Substitutions in an antibody Fv against a Xanthomonadaceae nuclear transport factor 2 family protein

The site on this nuclear transport factor 2 family protein from Xanthomonadaceae poses a mixed chemical problem. Its strands and loops set hydrophobic side chains beside arginines and acids, so a binder has to cover nonpolar surface while accommodating charges of both signs. All structures and outcomes here come from a structure prediction model, and none has been tested experimentally.

Target: MAPDAASEPVVIRNYVNVLLRPDRTLSDAFWRGGTAGSHPDDQVLRAIPNLRTLRVDTASPIARDTAVPSRLREVPVRVRAVTAEDILYYDGWYRLEPRADGSGWEITGASLQPVLR

Starting Fv: VH: QVQLQQSGPGLVKPSQTLSLTCGISGDSITNDNAFWNWLRQSPSRGLEWLGRTLADDEQINDYAVSMKSRITINPDTSRNQFSLQLNSVTPEDTAVYYCARRNFIQTRYQRKRSEVWGRGTLVTVSS VL: QSVLTQPPSASGTPGQRVTISCSGSSSNIGYSSVNWYQQVPGKPPKLLIYYNDQRPSGVSDRFSGSKSGTSASLAISGLQSEDEADYYCEALDKSVGLMVFGGGTKLTVL

Co-folded model of the target and the binder:
Amino acid sequence: MAPDAASEPVVIRNYVNVLLRPDRTLSDAFWRGGTAGSHPDDQVLRAIPNLRTLRVDTASPIARDTAVPSRLREVPVRVRAVTAEDILYYDGWYRLEPRADGSGWEITGASLQPVLR
Amino acid sequence: QVQLQQSGPGLVKPSQTLSLTCGISGDSITNDNAFWNWLRQSPSRGLEWLGRTLADDEQINDYAVSMKSRITINPDTSRNQFSLQLNSVTPEDTAVYYCARRNFIQTRYQRKRSEVWGRGTLVTVSS
Amino acid sequence: QSVLTQPPSASGTPGQRVTISCSGSSSNIGYSSVNWYQQVPGKPPKLLIYYNDQRPSGVSDRFSGSKSGTSASLAISGLQSEDEADYYCEALDKSVGLMVFGGGTKLTVL
Repeated sequence: MAPDAASEPVVIRNYVNVLLRPDRTLSDAFWRGGTAGSHPDDQVLRAIPNLRTLRVDTASPIARDTAVPSRLREVPVRVRAVTAEDILYYDGWYRLEPRADGSGWEITGASLQPVLR
Repeated sequence: QVQLQQSGPGLVKPSQTLSLTCGISGDSITNDNAFWNWLRQSPSRGLEWLGRTLADDEQINDYAVSMKSRITINPDTSRNQFSLQLNSVTPEDTAVYYCARRNFIQTRYQRKRSEVWGRGTLVTVSS
Repeated sequence: QSVLTQPPSASGTPGQRVTISCSGSSSNIGYSSVNWYQQVPGKPPKLLIYYNDQRPSGVSDRFSGSKSGTSASLAISGLQSEDEADYYCEALDKSVGLMVFGGGTKLTVL
């Protein structure tokens, strides 16, 4: 892993920041294979109508493998979506793995569900 | 019990700035489940939504398209209040102005909404 | 121009059922949820119905809302003299990205 590579939380914040853009090229580049694919849980944010802002709060990454250093990280998240009508919250996680070229982390999975507030 | 207390001058001259304040008791301006709104009502224009703020640590403001060039809504966390400034007023801005909290509550069974409104402030724009 | 159209007036006698219509378009009522407000003269508007058909705590079940296509309706059953007020519909209009109100309906109880 390059020593100046963005941390897992930074990767996720950068992803969410570009997710509001209509051009999916930038957001898709965060995903392994250059596309979010058809993973149902990623569609939760992409399908929100009248979306004005997204904010993500991350918790410390959790190693989900036995490698040292770890090569499979899960980052717990809470997302707030502000729309024209509503304020919506989601809890879940993003999964990250090293890029093949060692340049940093890429997203390989997600799970987000609406929260009670 | 949440209450909203409006204050500000009732008379403003044309071309000047209309300024109103809405004080909050029983809740915080930083409530991240509420929009803090300004609206107005006049015989000629009826009831109009002017704009809102969501004023947690990342302030998010939305304004009516017709008002964007003239309107500012500012939360003030130290005084637990929010303000309306409307620049370059004309007699067509004469109205009763309201502040309102639109709150969202998620229960086990459904997503609920509640509102609290201020009593209103008549602002007359006249020379 | 107003994008939500309400009749300017409605009337009924005590005990009757009255409906108040709100006509819009695919960019507002056909797209988003409708809210209704009651306003007694001299008072601020009071939220009566939200998300098309939900009542806030403290609102009588004599009030009900519905939506079909690009139109919404407020129904008041068992009409009472205290129901005499102005009634407004509200919806998001996605073409301007803003909440818009109808022109209001003055309800008279005869």

Residues are numbered sequentially along each chain, not by an antibody convention. Each round is compared with the reference, the best design so far.

Round 1. Heavy-chain F104S leaves computed binding about level. In CDR-H3, the phenylalanine lies against target Asp86 and Ile87, whereas serine hydrogen-bonds to Asp86. The polar contact may offset the lost packing, and the reference stays.

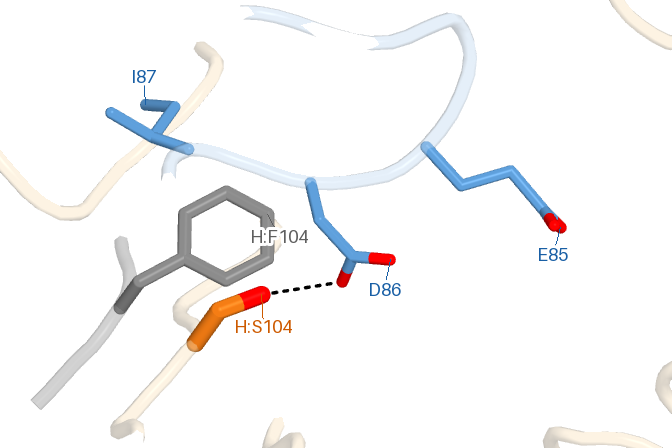
Heavy-chain F104S near target Asp86 and Ile87, with the old side chain gray, the new one orange and target residues blue. These views use one predicted model apiece and draw its polar contacts as dashes; the text counts only contacts that most of the models share.

Round 2. Heavy-chain D32I + R111M scores about the same as the reference. Isoleucine in CDR-H1 keeps the backbone hydrogen bond to target Tyr89 and trades the side-chain one for packing on Tyr89 and Arg117. Methionine in CDR-H3 gives up the salt bridge to target Asp86 and most other contact. A gain and a loss may cancel, and neither substitution is kept.

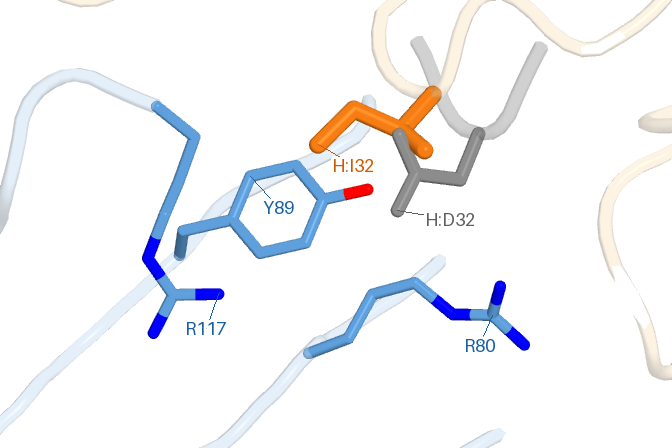
Heavy-chain D32I beside target Tyr89 and Arg117.

Round 3. With heavy-chain R52E + I60P, computed binding drops sharply. In CDR-H2, the arginine hydrogen-bonds to the backbone of target Thr83 and Ala84, and the isoleucine rests on Thr53 and Val82. The variant cannot be placed reliably on the target. Glutamate would relieve the like-charge approach to target Arg52, but it cannot donate those bonds, and proline may distort the strand.

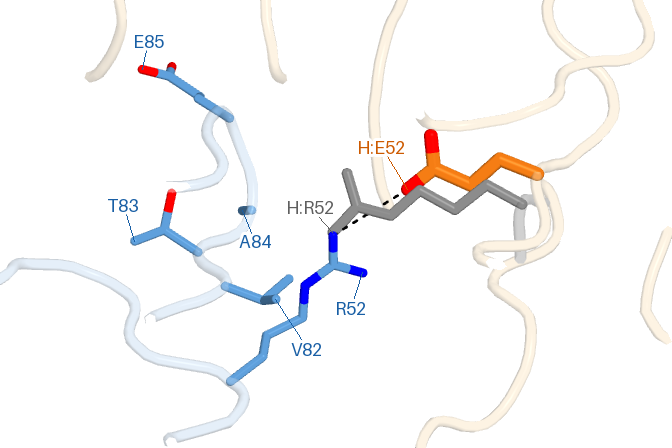
Heavy-chain R52E with target Arg52, Thr83 and Ala84.

Round 4. Light-chain Y51T makes little difference to computed binding. The CDR-L2 tyrosine hydrogen-bonds to target Asp86, while the shorter threonine makes no lasting contact. That bond appears dispensable here, though the reference retains tyrosine.

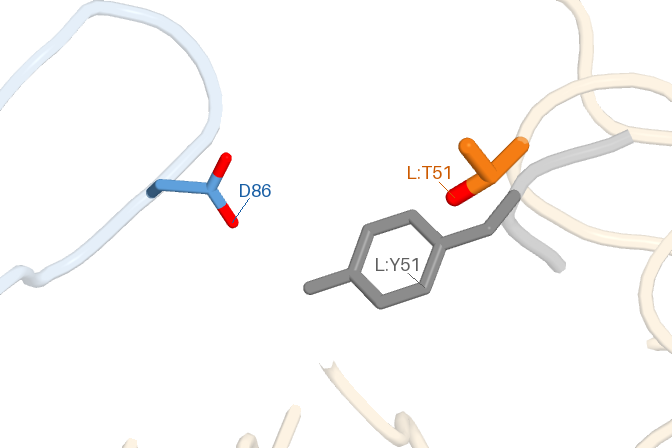
Light-chain Y51T near target Asp86.

Round 5. Heavy-chain F35R is expected to be a far weaker binder. The CDR-H1 phenylalanine covers target Val82, Asp86 and Ile87, and with arginine no dependable complex emerges. A charged group probably suits this largely hydrophobic patch poorly, despite the nearby acid.

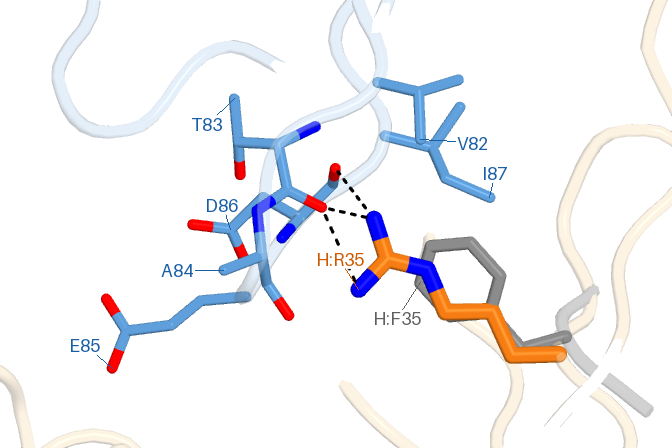
Heavy-chain F35R with target Val82, Asp86 and Ile87.

Round 6. Light-chain Y31G + S33N raises computed binding. Glycine surrenders the tyrosine's hydrogen bond and packing with target Asn50. Asparagine, also in CDR-L1, preserves the serine's hydrogen bond to target Glu85 and adds packing against it. The fuller contact could explain the gain, but the two substitutions are not tested apart. Both enter the reference.

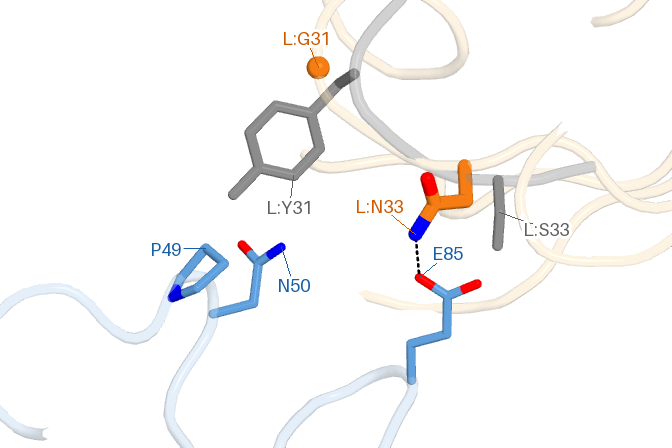
Light-chain Y31G + S33N beside target Asn50 and Glu85.

Round 7. Light-chain L92Y scores above the reference. In CDR-L3, leucine at this stage touches only target Ala84, while tyrosine reaches Asn50, Ala84 and Glu85. The broad ring probably fills more of the space between two target loops, and it is carried forward.

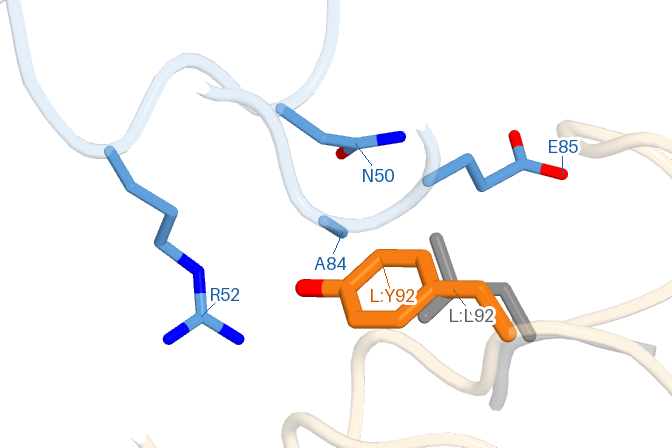
Light-chain L92Y among target Asn50, Ala84 and Glu85.

Round 8. Computed binding goes down with heavy-chain D57E + light-chain Y51T. The CDR-H2 aspartate forms a salt bridge with target Arg55 that the longer glutamate fails to hold, and threonine again loses target Asp86. Since Y51T alone was neutral, suspicion falls on D57E, although the reference has changed since that test.

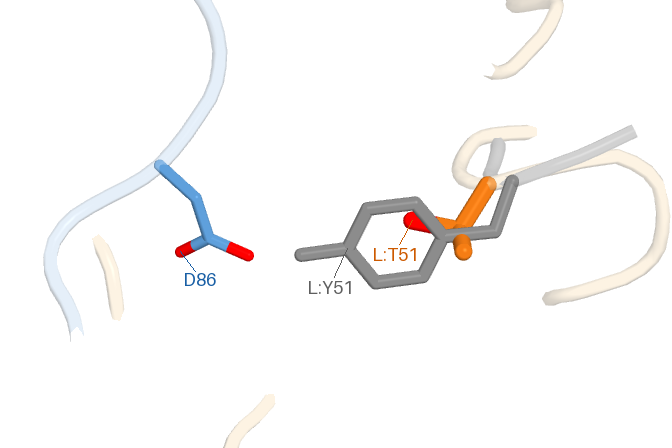
Light-chain Y51T near target Asp86.

Round 9. Heavy-chain N103H + light-chain G31R is expected to be a stronger binder. Neither asparagine nor histidine at the CDR-H3 position holds a target contact. Where glycine only grazes target Asn50, arginine hydrogen-bonds to it through both backbone and side chain. Heavy-chain Glu58 also gains a salt bridge to target Arg55. The arginine offers the more direct explanation, but histidine could act through loop shape, and both join the reference.

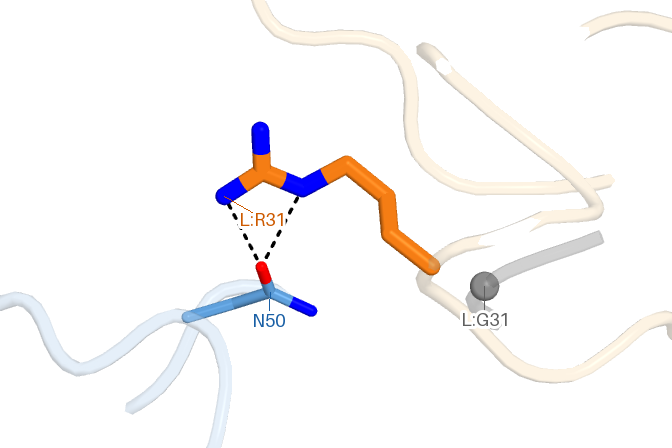
Light-chain G31R beside target Asn50.

Round 10. Heavy-chain F35H + light-chain N33T scores far below the reference. Of the phenylalanine's three target partners, histidine retains only Ile87. Threonine keeps the hydrogen bonds to target Glu85 but not the packing, and heavy-chain salt bridges to Arg55 and Arg80 are lost too. Reduced surface coverage at either position may contribute.

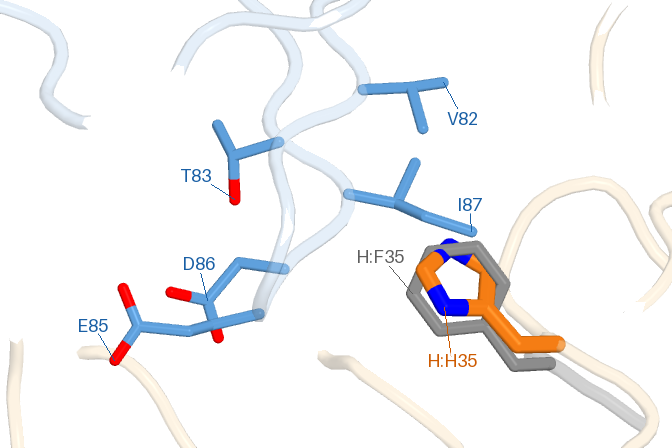
Heavy-chain F35H with target Val82, Asp86 and Ile87.

Round 11. For heavy-chain E58H + light-chain S32Y, computed binding falls steeply. The CDR-H2 glutamate bridges target Arg55 and Arg80, whereas histidine merely leans on Arg55. In CDR-L1, tyrosine turns marginal contact into packing on target Asn50 and Glu85, with a hydrogen bond to Asn50. Losing the acid plausibly outweighs these additions, though the bulky ring might also shift the interface.

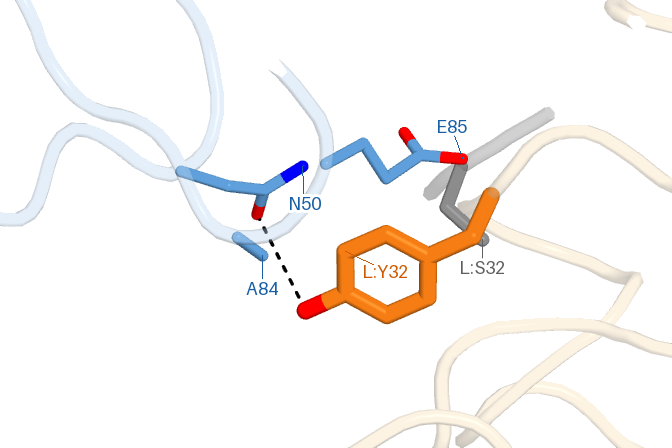
Light-chain S32Y beside target Asn50 and Glu85.

Round 12. Heavy-chain N33D + light-chain Y92L gives a much weaker predicted binder. The CDR-H1 aspartate gains a hydrogen bond to target Tyr89, which asparagine only brushes, but neighbouring heavy-chain Asp32 loses its hold on Tyr89 and Arg117. Leucine touches target Ala84 and Glu85 but misses Asn50. Undoing round 7 probably costs something, and the altered CDR-H1 contacts may add to it.

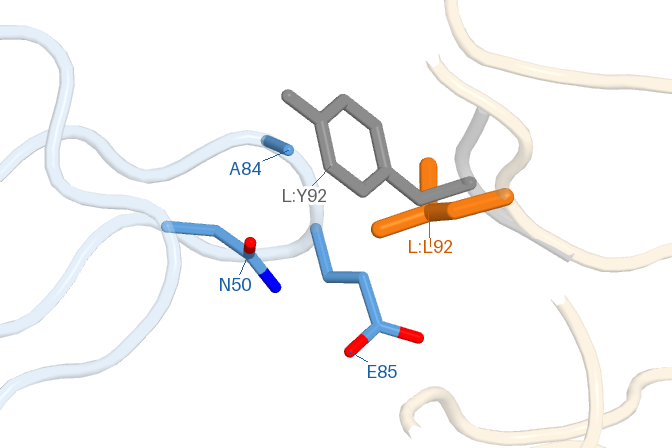
Light-chain Y92L among target Asn50, Ala84 and Glu85.

Round 13. Heavy-chain D32T + N33L lowers computed binding. In this reference, the aspartate packs on target Tyr89, bonds to it through the backbone and forms a salt bridge with Arg117. Threonine keeps only the backbone bond. Leucine adds packing on Tyr89, which apparently does not compensate, and heavy-chain Gln106 also loses its backbone bond to Arg117.

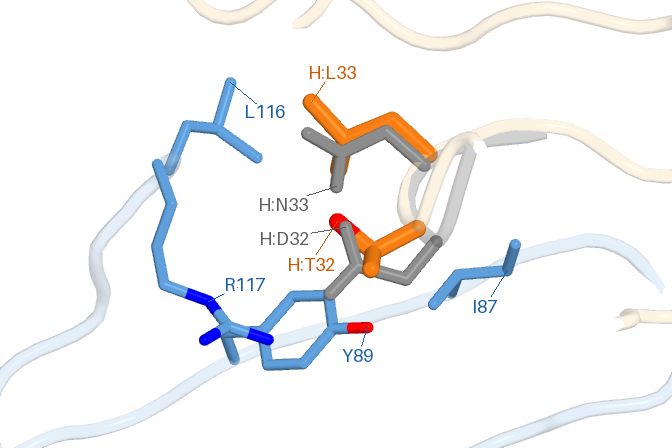
Heavy-chain D32T + N33L near target Tyr89 and Arg117.

Round 14. Computed binding holds steady with heavy-chain Q106E. Both residues in CDR-H3 lie on target Pro114 and Val115 and pair backbone to backbone with Arg117, and glutamate also touches Leu116. These contacts seem to depend little on charge. Glutamine stays.

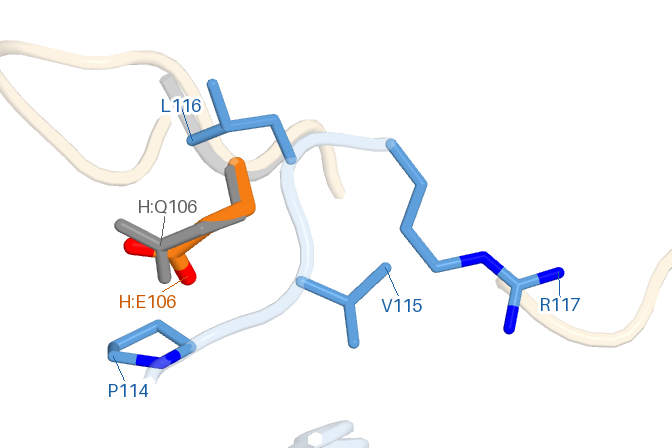
Heavy-chain Q106E along target Pro114, Val115, Leu116 and Arg117.

Round 15. Heavy-chain D32S scores below the reference. Serine hydrogen-bonds to target Tyr89 through backbone and side chain, but loses the packing there and the salt bridge to Arg117. With round 13, this suggests that a small hydroxyl side chain is insufficient. Isoleucine, tolerated in the round 2 pair, still touched both target residues.

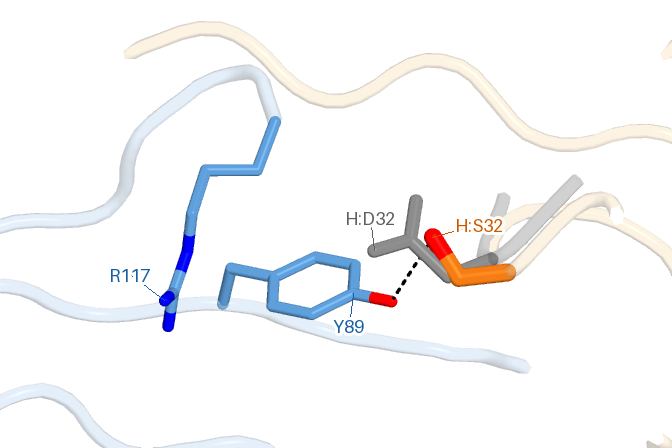
Heavy-chain D32S beside target Tyr89 and Arg117.

Round 16. Heavy-chain F35Y + light-chain R31V sends computed binding far down. Tyrosine still covers target Val82 and Ile87 and adds a hydrogen bond to the Thr83 backbone, but it loses Asp86. Valine forfeits both hydrogen bonds to target Asn50. The extra hydroxyl may disturb a snug fit, though its effect cannot be separated from the loss of arginine.

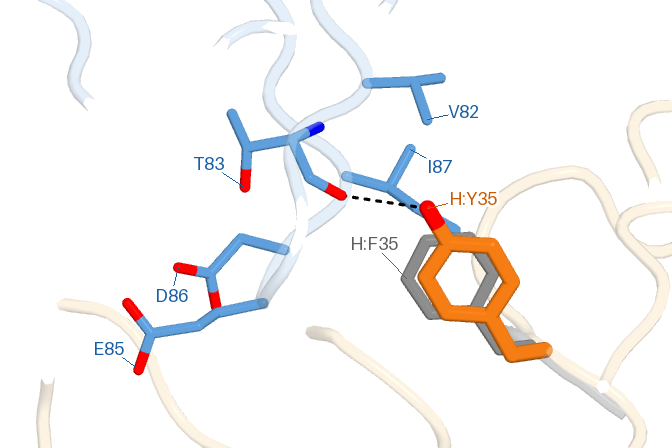
Heavy-chain F35Y with target Val82, Thr83, Asp86 and Ile87.

Round 17. Heavy-chain F35H + L54N is expected to bind much more weakly. Histidine again keeps only target Ile87. In CDR-H2, asparagine gives up the leucine's packing on Ile87 and just skims Arg80 and Val82. Two more polar side chains probably leave the hydrophobic patch poorly covered.

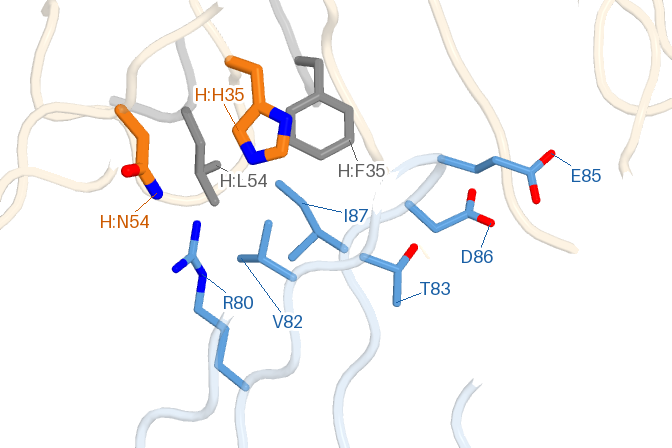
Heavy-chain F35H + L54N near target Arg80, Val82 and Ile87.

The best design is the reference from round 9, which scores far above the start and has a confidently predicted interface. Relative to the start, it carries heavy-chain N103H and light-chain Y31R + S33N + L92Y.

Final Fv: VH: QVQLQQSGPGLVKPSQTLSLTCGISGDSITNDNAFWNWLRQSPSRGLEWLGRTLADDEQINDYAVSMKSRITINPDTSRNQFSLQLNSVTPEDTAVYYCARRHFIQTRYQRKRSEVWGRGTLVTVSS VL: QSVLTQPPSASGTPGQRVTISCSGSSSNIGRSNVNWYQQVPGKPPKLLIYYNDQRPSGVSDRFSGSKSGTSASLAISGLQSEDEADYYCEAYDKSVGLMVFGGGTKLTVL

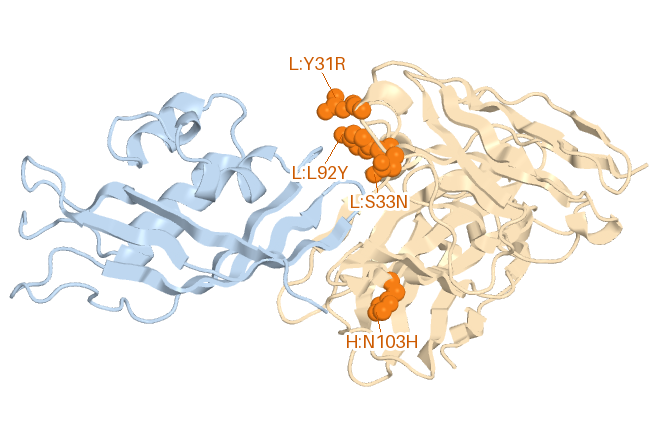
The final complex, with the target pale blue, the binder pale orange and side chains that differ from the start as orange spheres.

Against this target, the predictions favor a nonpolar aromatic ring over Val82 and Ile87, supplied by heavy-chain Phe35 with Leu54 alongside. Every variant replacing that phenylalanine scores far lower, although only arginine is tested alone. They also favor acids facing the target's arginines: heavy-chain Asp56, Asp57 and Glu58 toward Arg55 and Arg80, and Asp32 toward Arg117 and Tyr89. Heavy-chain Arg52 appears worth keeping for its bonds to the target backbone.

At the target loops bearing Asn50, Ala84 and Glu85, the clearest preference is for a large ring, light-chain Tyr92. Hydrogen-bonding partners at light-chain Arg31 and Asn33 also look favorable, on evidence from paired substitutions. Heavy-chain positions 104 and 106 and light-chain position 51 each tolerate the one alternative tried. The predictions argue against charge or added polarity over the hydrophobic patch, removing or lengthening the CDR-H2 acids, and small hydroxyl side chains at heavy-chain position 32.